The target was a DUF721 domain-containing protein from Bacteroidota.

Target sequence: MEKKKPTKMDKGMIISAIRLGFGEDVYKQYVEKEIAYSILPEILGPMVCRYIAEVKNRDGKLTIKITSGALKSNLIMQKNVLIIKINEKIGSKFVRDIVFL

Starting nanobody, numbered sequentially along the chain: QVQLQESGGGLVQAGGSLRVSCAASGRTSNINTMAWFRQAPGKEREFLAAMNRDGSTQYGDSVRGRFTISRDYAKNSVDLQLDGLRPEDTAVYYCAAMYLLVAFVGAEFYDYWGQGTQVTVSS

Backbone model:
Amino acid sequence: MEKKKPTKMDKGMIISAIRLGFGEDVYKQYVEKEIAYSILPEILGPMVCRYIAEVKNRDGKLTIKITSGALKSNLIMQKNVLIIKINEKIGSKFVRDIVFL
Amino acid sequence: QVQLQESGGGLVQAGGSLRVSCAASGRTSNINTMAWFRQAPGKEREFLAAMNRDGSTQYGDSVRGRFTISRDYAKNSVDLQLDGLRPEDTAVYYCAAMYLLVAFVGAEFYDYWGQGTQVTVSS
Repeated sequence: MEKKKPTKMDKGMIISAIRLGFGEDVYKQYVEKEIAYSILPEILGPMVCRYIAEVKNRDGKLTIKITSGALKSNLIMQKNVLIIKINEKIGSKFVRDIVFL
Repeated sequence: QVQLQESGGGLVQAGGSLRVSCAASGRTSNINTMAWFRQAPGKEREFLAAMNRDGSTQYGDSVRGRFTISRDYAKNSVDLQLDGLRPEDTAVYYCAAMYLLVAFVGAEFYDYWGQGTQVTVSS
């Protein structure tokens, strides 16, 4: 059976429910994993995501480790678009800045 | 989820022209860059040209001035006009697509590829 996210609730509704039910620490951890596992592959495509070594969030500042210098430079040029697209998927202005390492 | 189909390849005499076309279908809303590559036998895939969503273009050095990339909005396709063809242009021509806004000359970041269309230039 293929695993799919629920089509009846969007990602923002699920994230809100986790925050209400489990508190801030679980919410932040859940959102960080959603960014790394689901949101970035949707926005960047699976081939690019092969070069992402690590995604960490510190109070809205995402640190993304990139294993290709050419890709890092390309992603830096579109940083603001990425922030907007990630936050649209989350349903709130969770990410304020991205740092590519 | 995205399918690319090339067309327009064939046999042409040296000095001639061909137009190859790439149609994209499926979940194309997040595709931002489409590019053309080619591969001759025994060689690596070579970047030819790219078209970004904003209409900006990039060309490989070997084809600058001879090949022209354009978008056909009526056909929802990205086309490559191949002019001044030489026998060394003989190759399989591939359409590729990716989510990023700025093209790469390297093939490794393109998520989607067509099956290719053969272009053969006789002397």

Every structure and outcome below reflects a computed prediction of the interface rather than a laboratory measurement.

## Mutant 1: L100→S/A103→I/F104→M

In the starting binder's CDR3 loop, L100 touched target V48, A103 had no steady contact, and F104 lay against target A70, L71 and N74. The mutant was predicted to be an improved binder and became the reference.

The pose shifted. S100 met target L44, the I103 backbone hydrogen-bonded to target N74, and M104 covered target V48, L71 and N74. Binder D54 gained a salt bridge to target K85. Flexible methionine may have helped the loop settle, although no swap was tested alone.

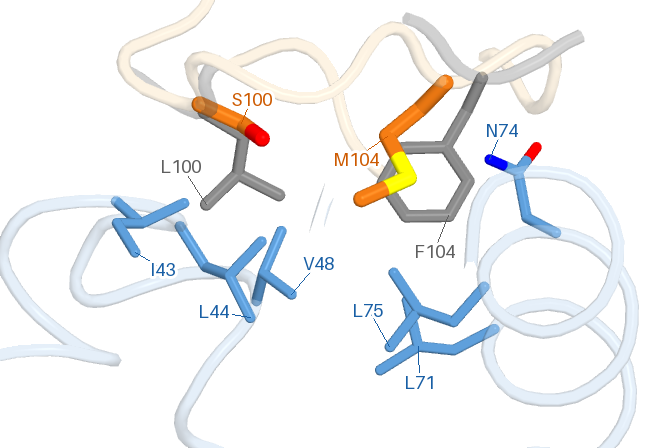
F104→M and L100→S near target L44, V48, L71 and N74, with the old binder laid onto the new pose (old side chains gray, new ones orange, target residues blue). Each close-up shows one of several predicted models, with close polar atoms joined by dashes; some don't hold up in repeat predictions, and the text doesn't count them.

## Mutant 2: N52→D/I103→V/F109→L

Binder N52, in CDR2, grazed target K85, I103 bonded through its backbone to target N74, and F109, in CDR3, rested on target Y51, A70 and L71. The predicted consequence was preserved binding, and the reference stayed.

D52 still only grazed K85, and V103 kept the backbone bond. L109 retained only L71, so a smaller nonpolar side chain appeared tolerable in this combination.

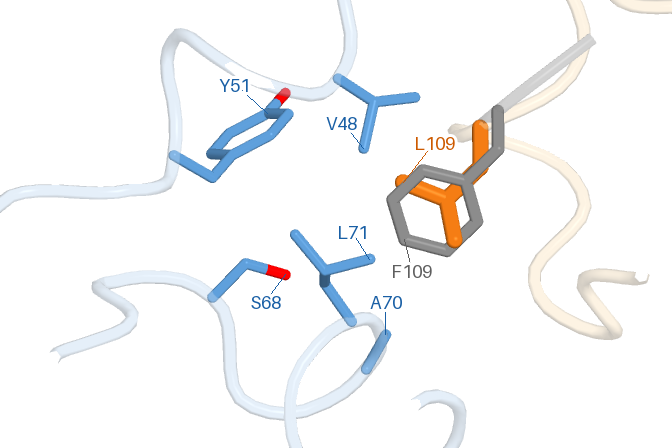
F109→L beside target Y51, A70 and L71.

## Mutant 3: S100→H/E108→F/F109→H

Binder S100 touched target L44, E108 brushed target A70, and F109 covered target Y51, A70 and L71. Our calculations indicated that these swaps strongly disfavored complex formation, and they were dropped.

No reliable pose emerged. Polar histidine may have suited the hydrophobic surface under position 109 poorly, but the other swaps could also have contributed.

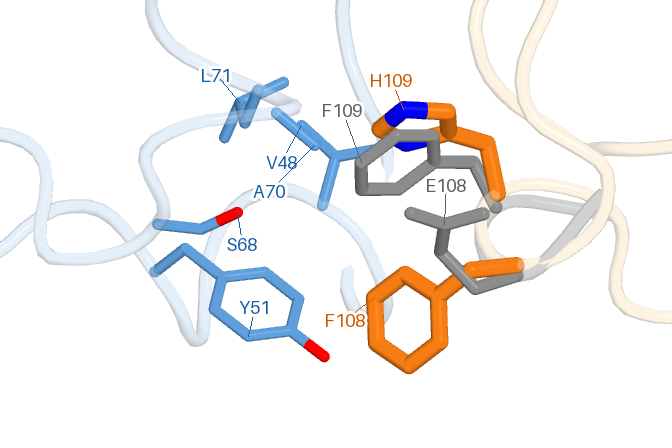
F109→H and E108→F near target Y51, A70 and L71, laid onto the reference pose.

## Mutant 4: Y99→W/V102→L

Binder Y99 lay on target E42, L44 and G45 and hydrogen-bonded to the E42 backbone, while V102 touched target L44 and Q78. Introducing the pair left predicted affinity essentially unchanged, so the reference was kept.

W99 bonded to the backbone of target P41 and E42 but packed only on G45. The longer L102 reached target L44, V81, L82 and K85. Losses elsewhere, including binder M104's contact with target V48, may have offset this gain.

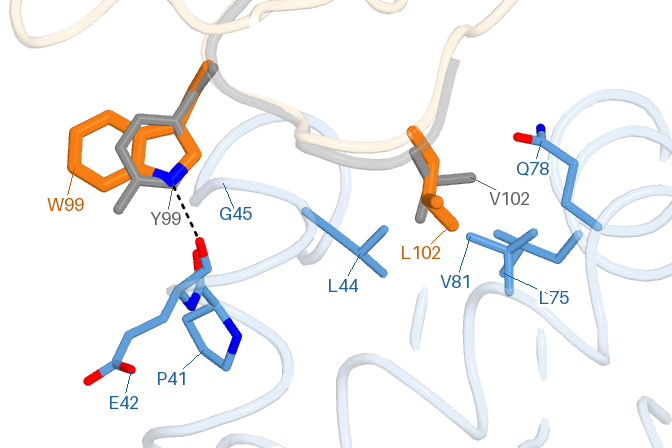
V102→L and Y99→W among target P41, E42, L44 and V81.

## Mutant 5: Y99→M/M104→N

Binder Y99 contacted target E42, L44 and G45, and M104 contacted target V48, L71 and N74. The mutant was modelled as a severely compromised binder and was discarded.

It could not be placed with confidence. Methionine lacked the tyrosine's ring and hydroxyl, and asparagine brought a polar amide to a largely nonpolar patch. Either could have been responsible.

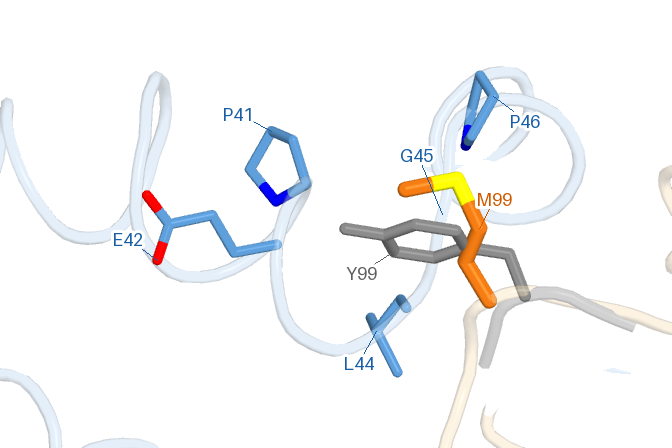
Y99→M near target E42, L44 and G45.

## Mutant 6: Y99→H/F109→Y

Binder Y99 bonded to the target E42 backbone, and F109 sat on target Y51, A70 and L71. The computed consequence was greatly weakened binding, leaving the reference in place.

The pose was again uncertain. Histidine shortened the reach of position 99, while the added hydroxyl at 109 may have been costly to bury.

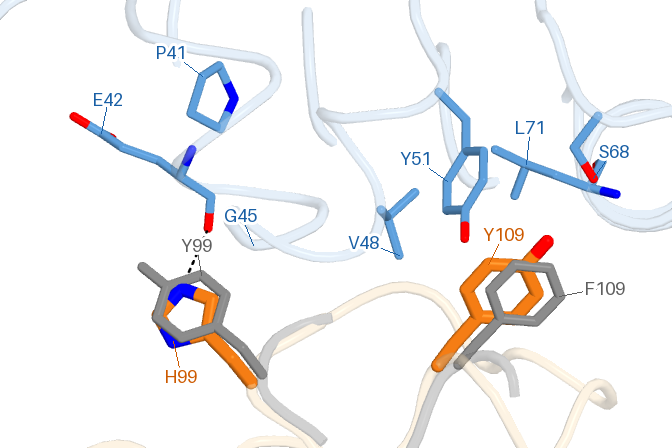
F109→Y and Y99→H near target E42, G45, Y51 and L71.

## Mutant 7: Q58→L/L101→G/I103→V

Binder Q58, in CDR2, hydrogen-bonded to target Q78. L101 touched target I43 and K85 and paired backbone to backbone with I43, while the I103 backbone bonded to target N74. Calculations indicated that the swaps disfavored complex formation, and they were not retained.

L58 and V103 made only glancing contacts, and G101 kept just its backbone bond. Because mutant 2 had tolerated V103, the lost Q58 bond and L101 packing were the likelier causes.

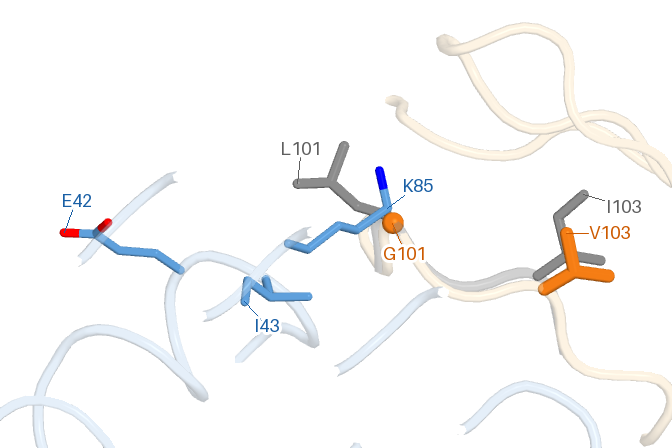
L101→G and I103→V, with target E42, I43 and K85.

## Mutant 8: M98→S/V102→L

Binder M98, in CDR3, had no steady target contact, and V102 touched target L44 and Q78. Introducing these swaps greatly increased predicted affinity, making this mutant the reference.

S98 stayed off the target, while L102 filled the site lined by target L44, V81, L82 and K85. Binder Y99 gained target P46, F109 gained target V48, and the I103 backbone bonded to target Q78. The D54 salt bridge and the Q58 and Y99 hydrogen bonds disappeared. Nonpolar packing plausibly outweighed those losses, but L102 had brought no net gain in mutant 4, so serine at 98 or keeping Y99 probably mattered too.

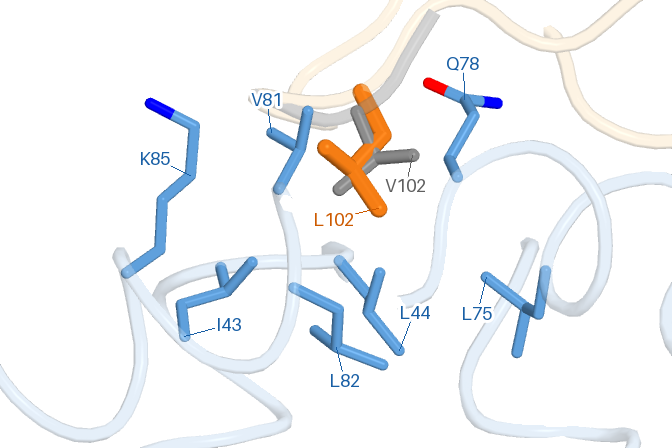
V102→L among target L44, V81, L82 and K85.

## Mutant 9: S100→N/I103→M/E108→D

Binder S100 touched target L44, the I103 backbone bonded to target Q78, and E108 skimmed target M47, R50, Y51 and A70. The mutant was predicted to be a much poorer binder and was set aside.

N100 added a bond to the L44 backbone, M103 kept the Q78 bond, and D108 skimmed only M47. However, binder Y99, M104 and D111 lost target P46, V48 and M47, respectively, suggesting that the loop sat less snugly.

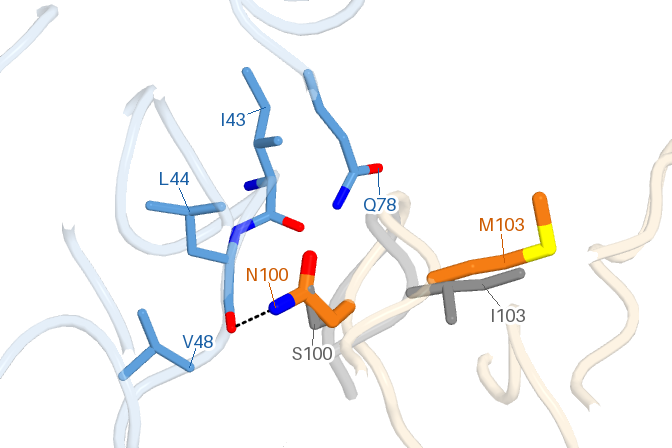
S100→N and I103→M near target L44, V48 and Q78.

## Mutant 10: S100→P/L102→I/M104→L

Binder S100 touched target L44, L102 occupied the site around target V81 and L82, and M104 covered target V48, L71 and N74. The modelled consequence was weakened binding, and the reference stood.

P100 and L104 kept their predecessors' partners, while I102 traded V81 for target I43 and Q78. Binder F109 lost target V48 and Y51. Proline's rigidity or the altered branching may have displaced the loop, a cost that the restored D54 salt bridge apparently did not cover.

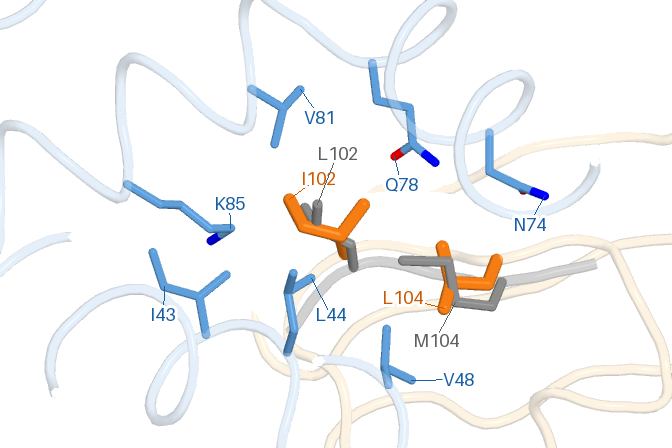
L102→I and M104→L near target L44, V48, N74 and V81.

## Mutant 11: G106→L/Y110→Q/D111→A

In the binder's CDR3, G106 grazed target N74, Y110 grazed target M47, and D111 rested on M47. We calculated that the swaps strongly disfavored complex formation, and none was carried forward.

L106 reached target A70, but Q110 and A111 only brushed M47. Binder M104 lost target L71 and N74, and F109 lost A70. Bulk in place of glycine may have pushed these neighbors away.

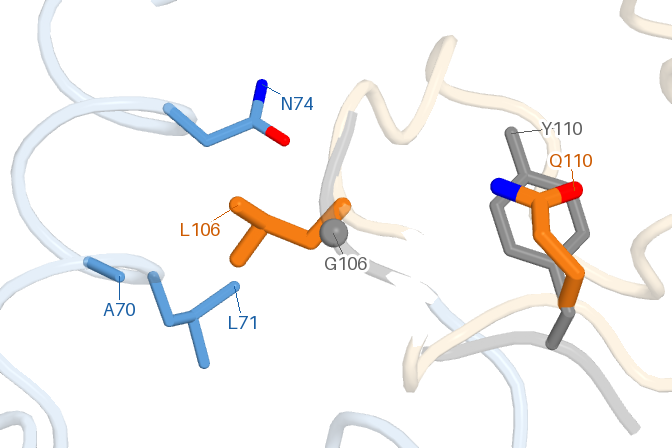
G106→L and Y110→Q, with target A70, L71 and N74.

## Mutant 12: S100→D/I103→D

Binder S100 lay against target L44, and the I103 backbone bonded to target Q78. Introducing both aspartates sharply decreased predicted affinity, so the reference remained.

No dependable pose was found. Carboxylates are costly to strip of water, and the nonpolar surface around L44 probably offered little compensation.

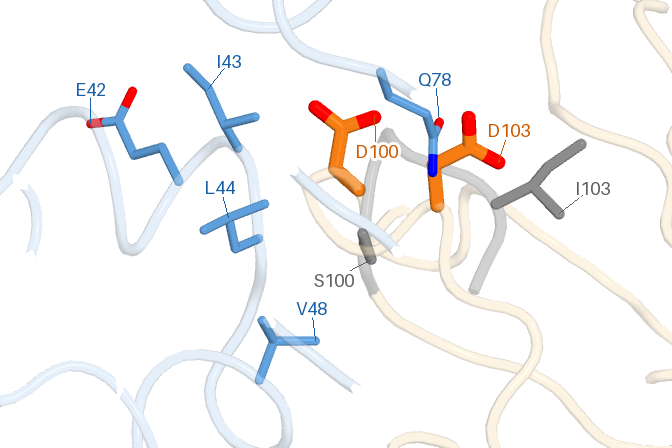
S100→D and I103→D near target L44, V48 and Q78, laid onto the reference pose.

## Mutant 13: N30→G/L101→K/Y110→F

Binder N30, in CDR1, had no steady contact, L101 touched target I43 and K85, and Y110 grazed target M47. The mutant behaved computationally as an improved binder and became the reference.

G30 stayed off the target, and F110 still grazed M47. K101 preserved leucine's packing and backbone bond to I43, probably through its hydrocarbon stem and main chain, but brought a like charge near target K89. These contacts did not explain the gain.

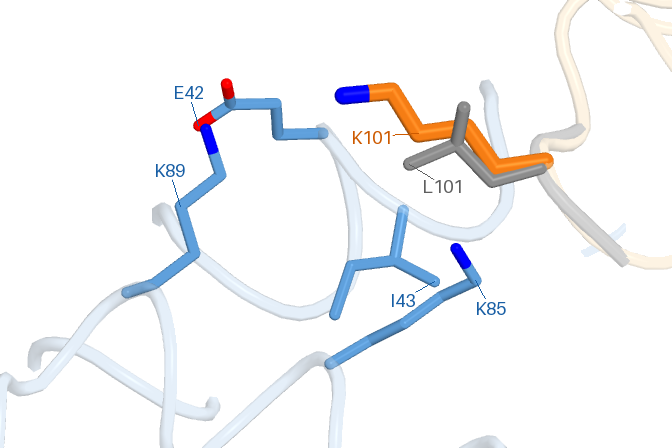
L101→K beside target I43, K85 and K89.

## Mutant 14: Y99→H/K101→R/F109→L

Binder Y99 touched target P46, K101 touched target I43 and K85, and F109 spanned target V48, Y51, A70 and L71. The predicted consequence was much weaker binding, and the swaps were dropped.

H99 kept P46, but R101 lost K85, and L109 lost V48 and A70. Reduced packing was a plausible cause, although mutant 2 had tolerated L109 in an earlier background.

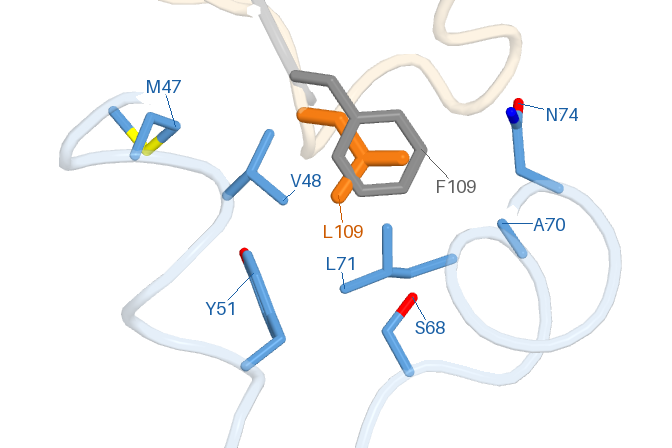
F109→L beside target V48, Y51, A70 and L71.

## Mutant 15: L102→I/I103→L/M104→I

Binder L102 contacted target L44, V81, L82 and K85, the I103 backbone bonded to target Q78, and M104 touched target V48, L71, N74 and L75. Our calculations indicated that the swaps disfavored complex formation, and the reference was kept.

L103 retained the bond. I102 again traded V81 for target I43 and Q78, and I104 lost L75. Isoleucine, which branches close to the backbone, may have reached less deeply at both sites.

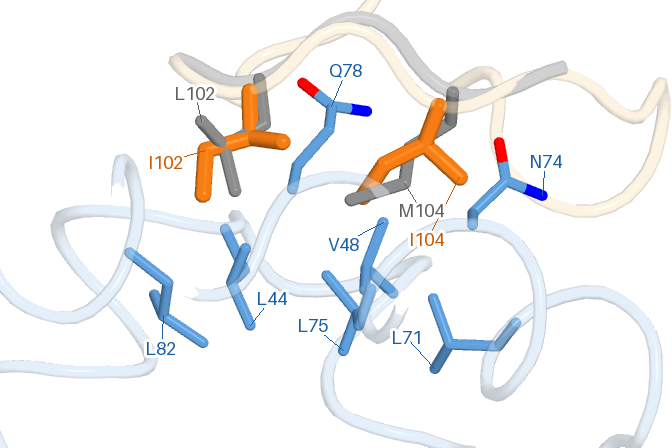
L102→I and M104→I among target L44, V48, L75 and L82.

## Mutant 16: S100→L/M104→I/D111→Y

Binder S100 touched target L44, M104 lay in the patch around target V48 and L75, and D111 touched target M47. Introducing these swaps greatly decreased computed affinity, and they were discarded.

The pose shifted. L100 added L75, I104 moved to target A70, and Y111 moved to target P46. Binder K101 lost both its packing and its backbone bond with target I43. Extra bulk at 100 or 111 may have forced the rearrangement.

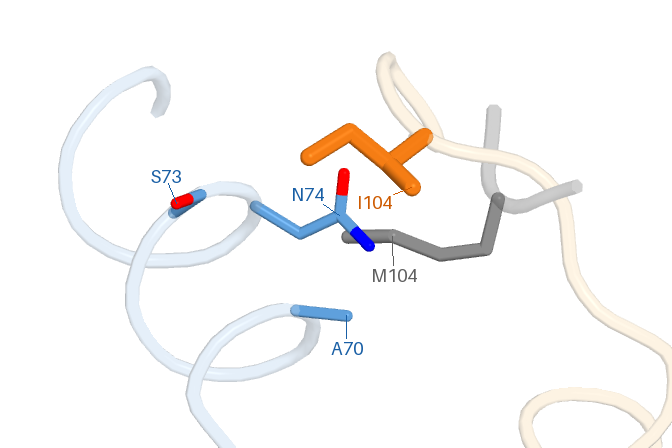
M104→I near target A70, S73 and N74, with the old binder laid onto the new pose.

## Mutant 17: L102→I/F109→Y/D111→F

Binder L102 sat by target V81 and L82, F109 covered target V48, Y51, A70 and L71, and D111 touched target M47. The mutant was predicted to be a severely compromised binder and was not adopted.

As with Y109 in mutant 6, no reliable pose resulted. Since I102 had allowed a pose in other mutants, the hydroxyl at 109 or the ring at 111 was more suspect.

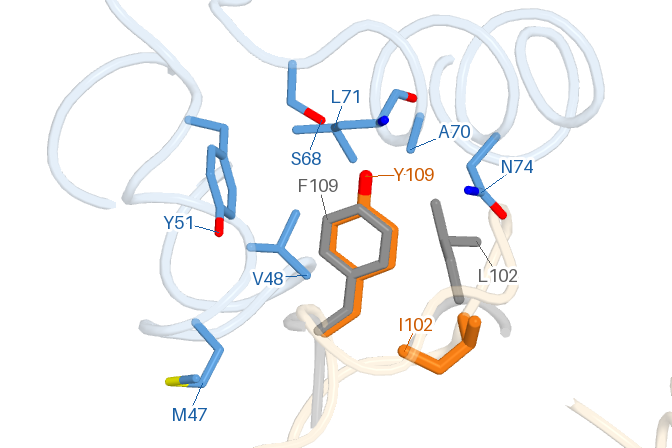
F109→Y and L102→I, with target V48, Y51, A70 and L71, laid onto the reference pose.

## Mutant 18: L102→F/F110→T

Binder L102 contacted target L44, V81, L82 and K85, and F110 brushed target M47. The modelled consequence was greatly weakened binding, and the reference stayed.

F102 added target I43 and Q78, and T110 still brushed M47, but binder I103 lost its backbone bond to Q78. The ring may have crowded its site, or threonine may have supported the loop less well.

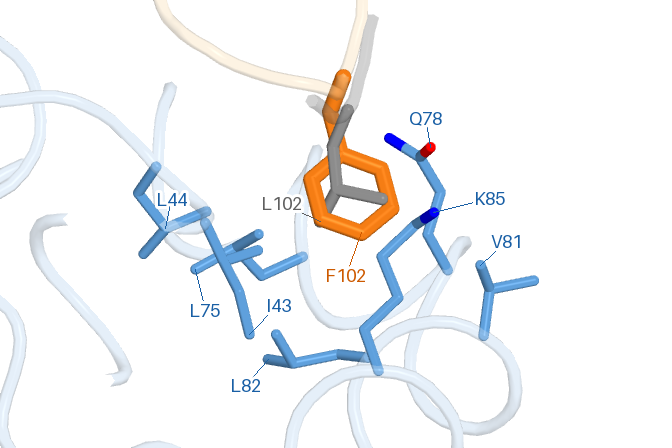
L102→F among target I43, L44, Q78, V81 and L82.

## Final design

Mutant 13 was the best design overall, with a confidently modelled interface and far better predicted binding than the start. It carried N30→G/M98→S/L100→S/L101→K/V102→L/A103→I/F104→M/Y110→F.

Final sequence: QVQLQESGGGLVQAGGSLRVSCAASGRTSGINTMAWFRQAPGKEREFLAAMNRDGSTQYGDSVRGRFTISRDYAKNSVDLQLDGLRPEDTAVYYCAASYSKLIMVGAEFFDYWGQGTQVTVSS

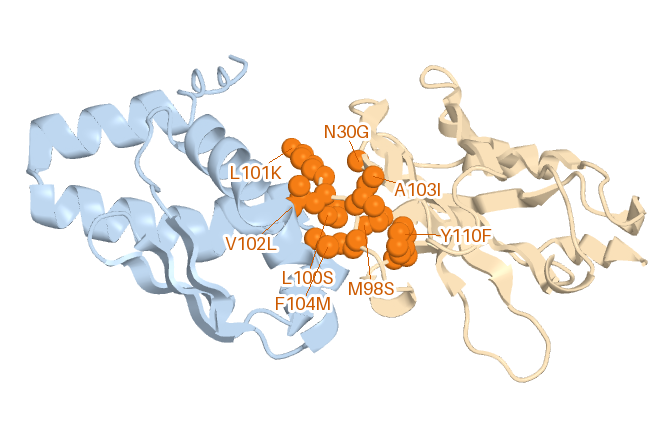
The final complex, with the target pale blue, the binder pale orange and side chains that differ from the start as orange spheres.

## What the predictions favored

The predictions favored a CDR3 that laid well-fitted nonpolar side chains on the target's helices. Binder leucine 102 sat among target L44, V81, L82 and K85. Flexible methionine 104 reached target V48, L71, N74 and L75, and phenylalanine 109 covered target V48, Y51, A70 and L71.

Around this core, binder Y99 met target P46, the small S100 met target L44, and D111 met target M47. Position 101 appeared to need a side chain that packed on target I43 and K85, as leucine and lysine did. The backbones of binder K101, I103, V105 and E108 hydrogen-bonded to target I43, Q78, N74 and R50, respectively.

The predictions disfavored mutants with polar rings at 109, isoleucine or phenylalanine at 102, aspartates at 100 and 103, glycine at 101, bulk at 106, or replacements of S100, M104 or D111. Because swaps always came in groups, these assignments remained inferences. Added contacts alone did not ensure better predicted binding, and mutants often fared worse when they disturbed the loop's existing packing.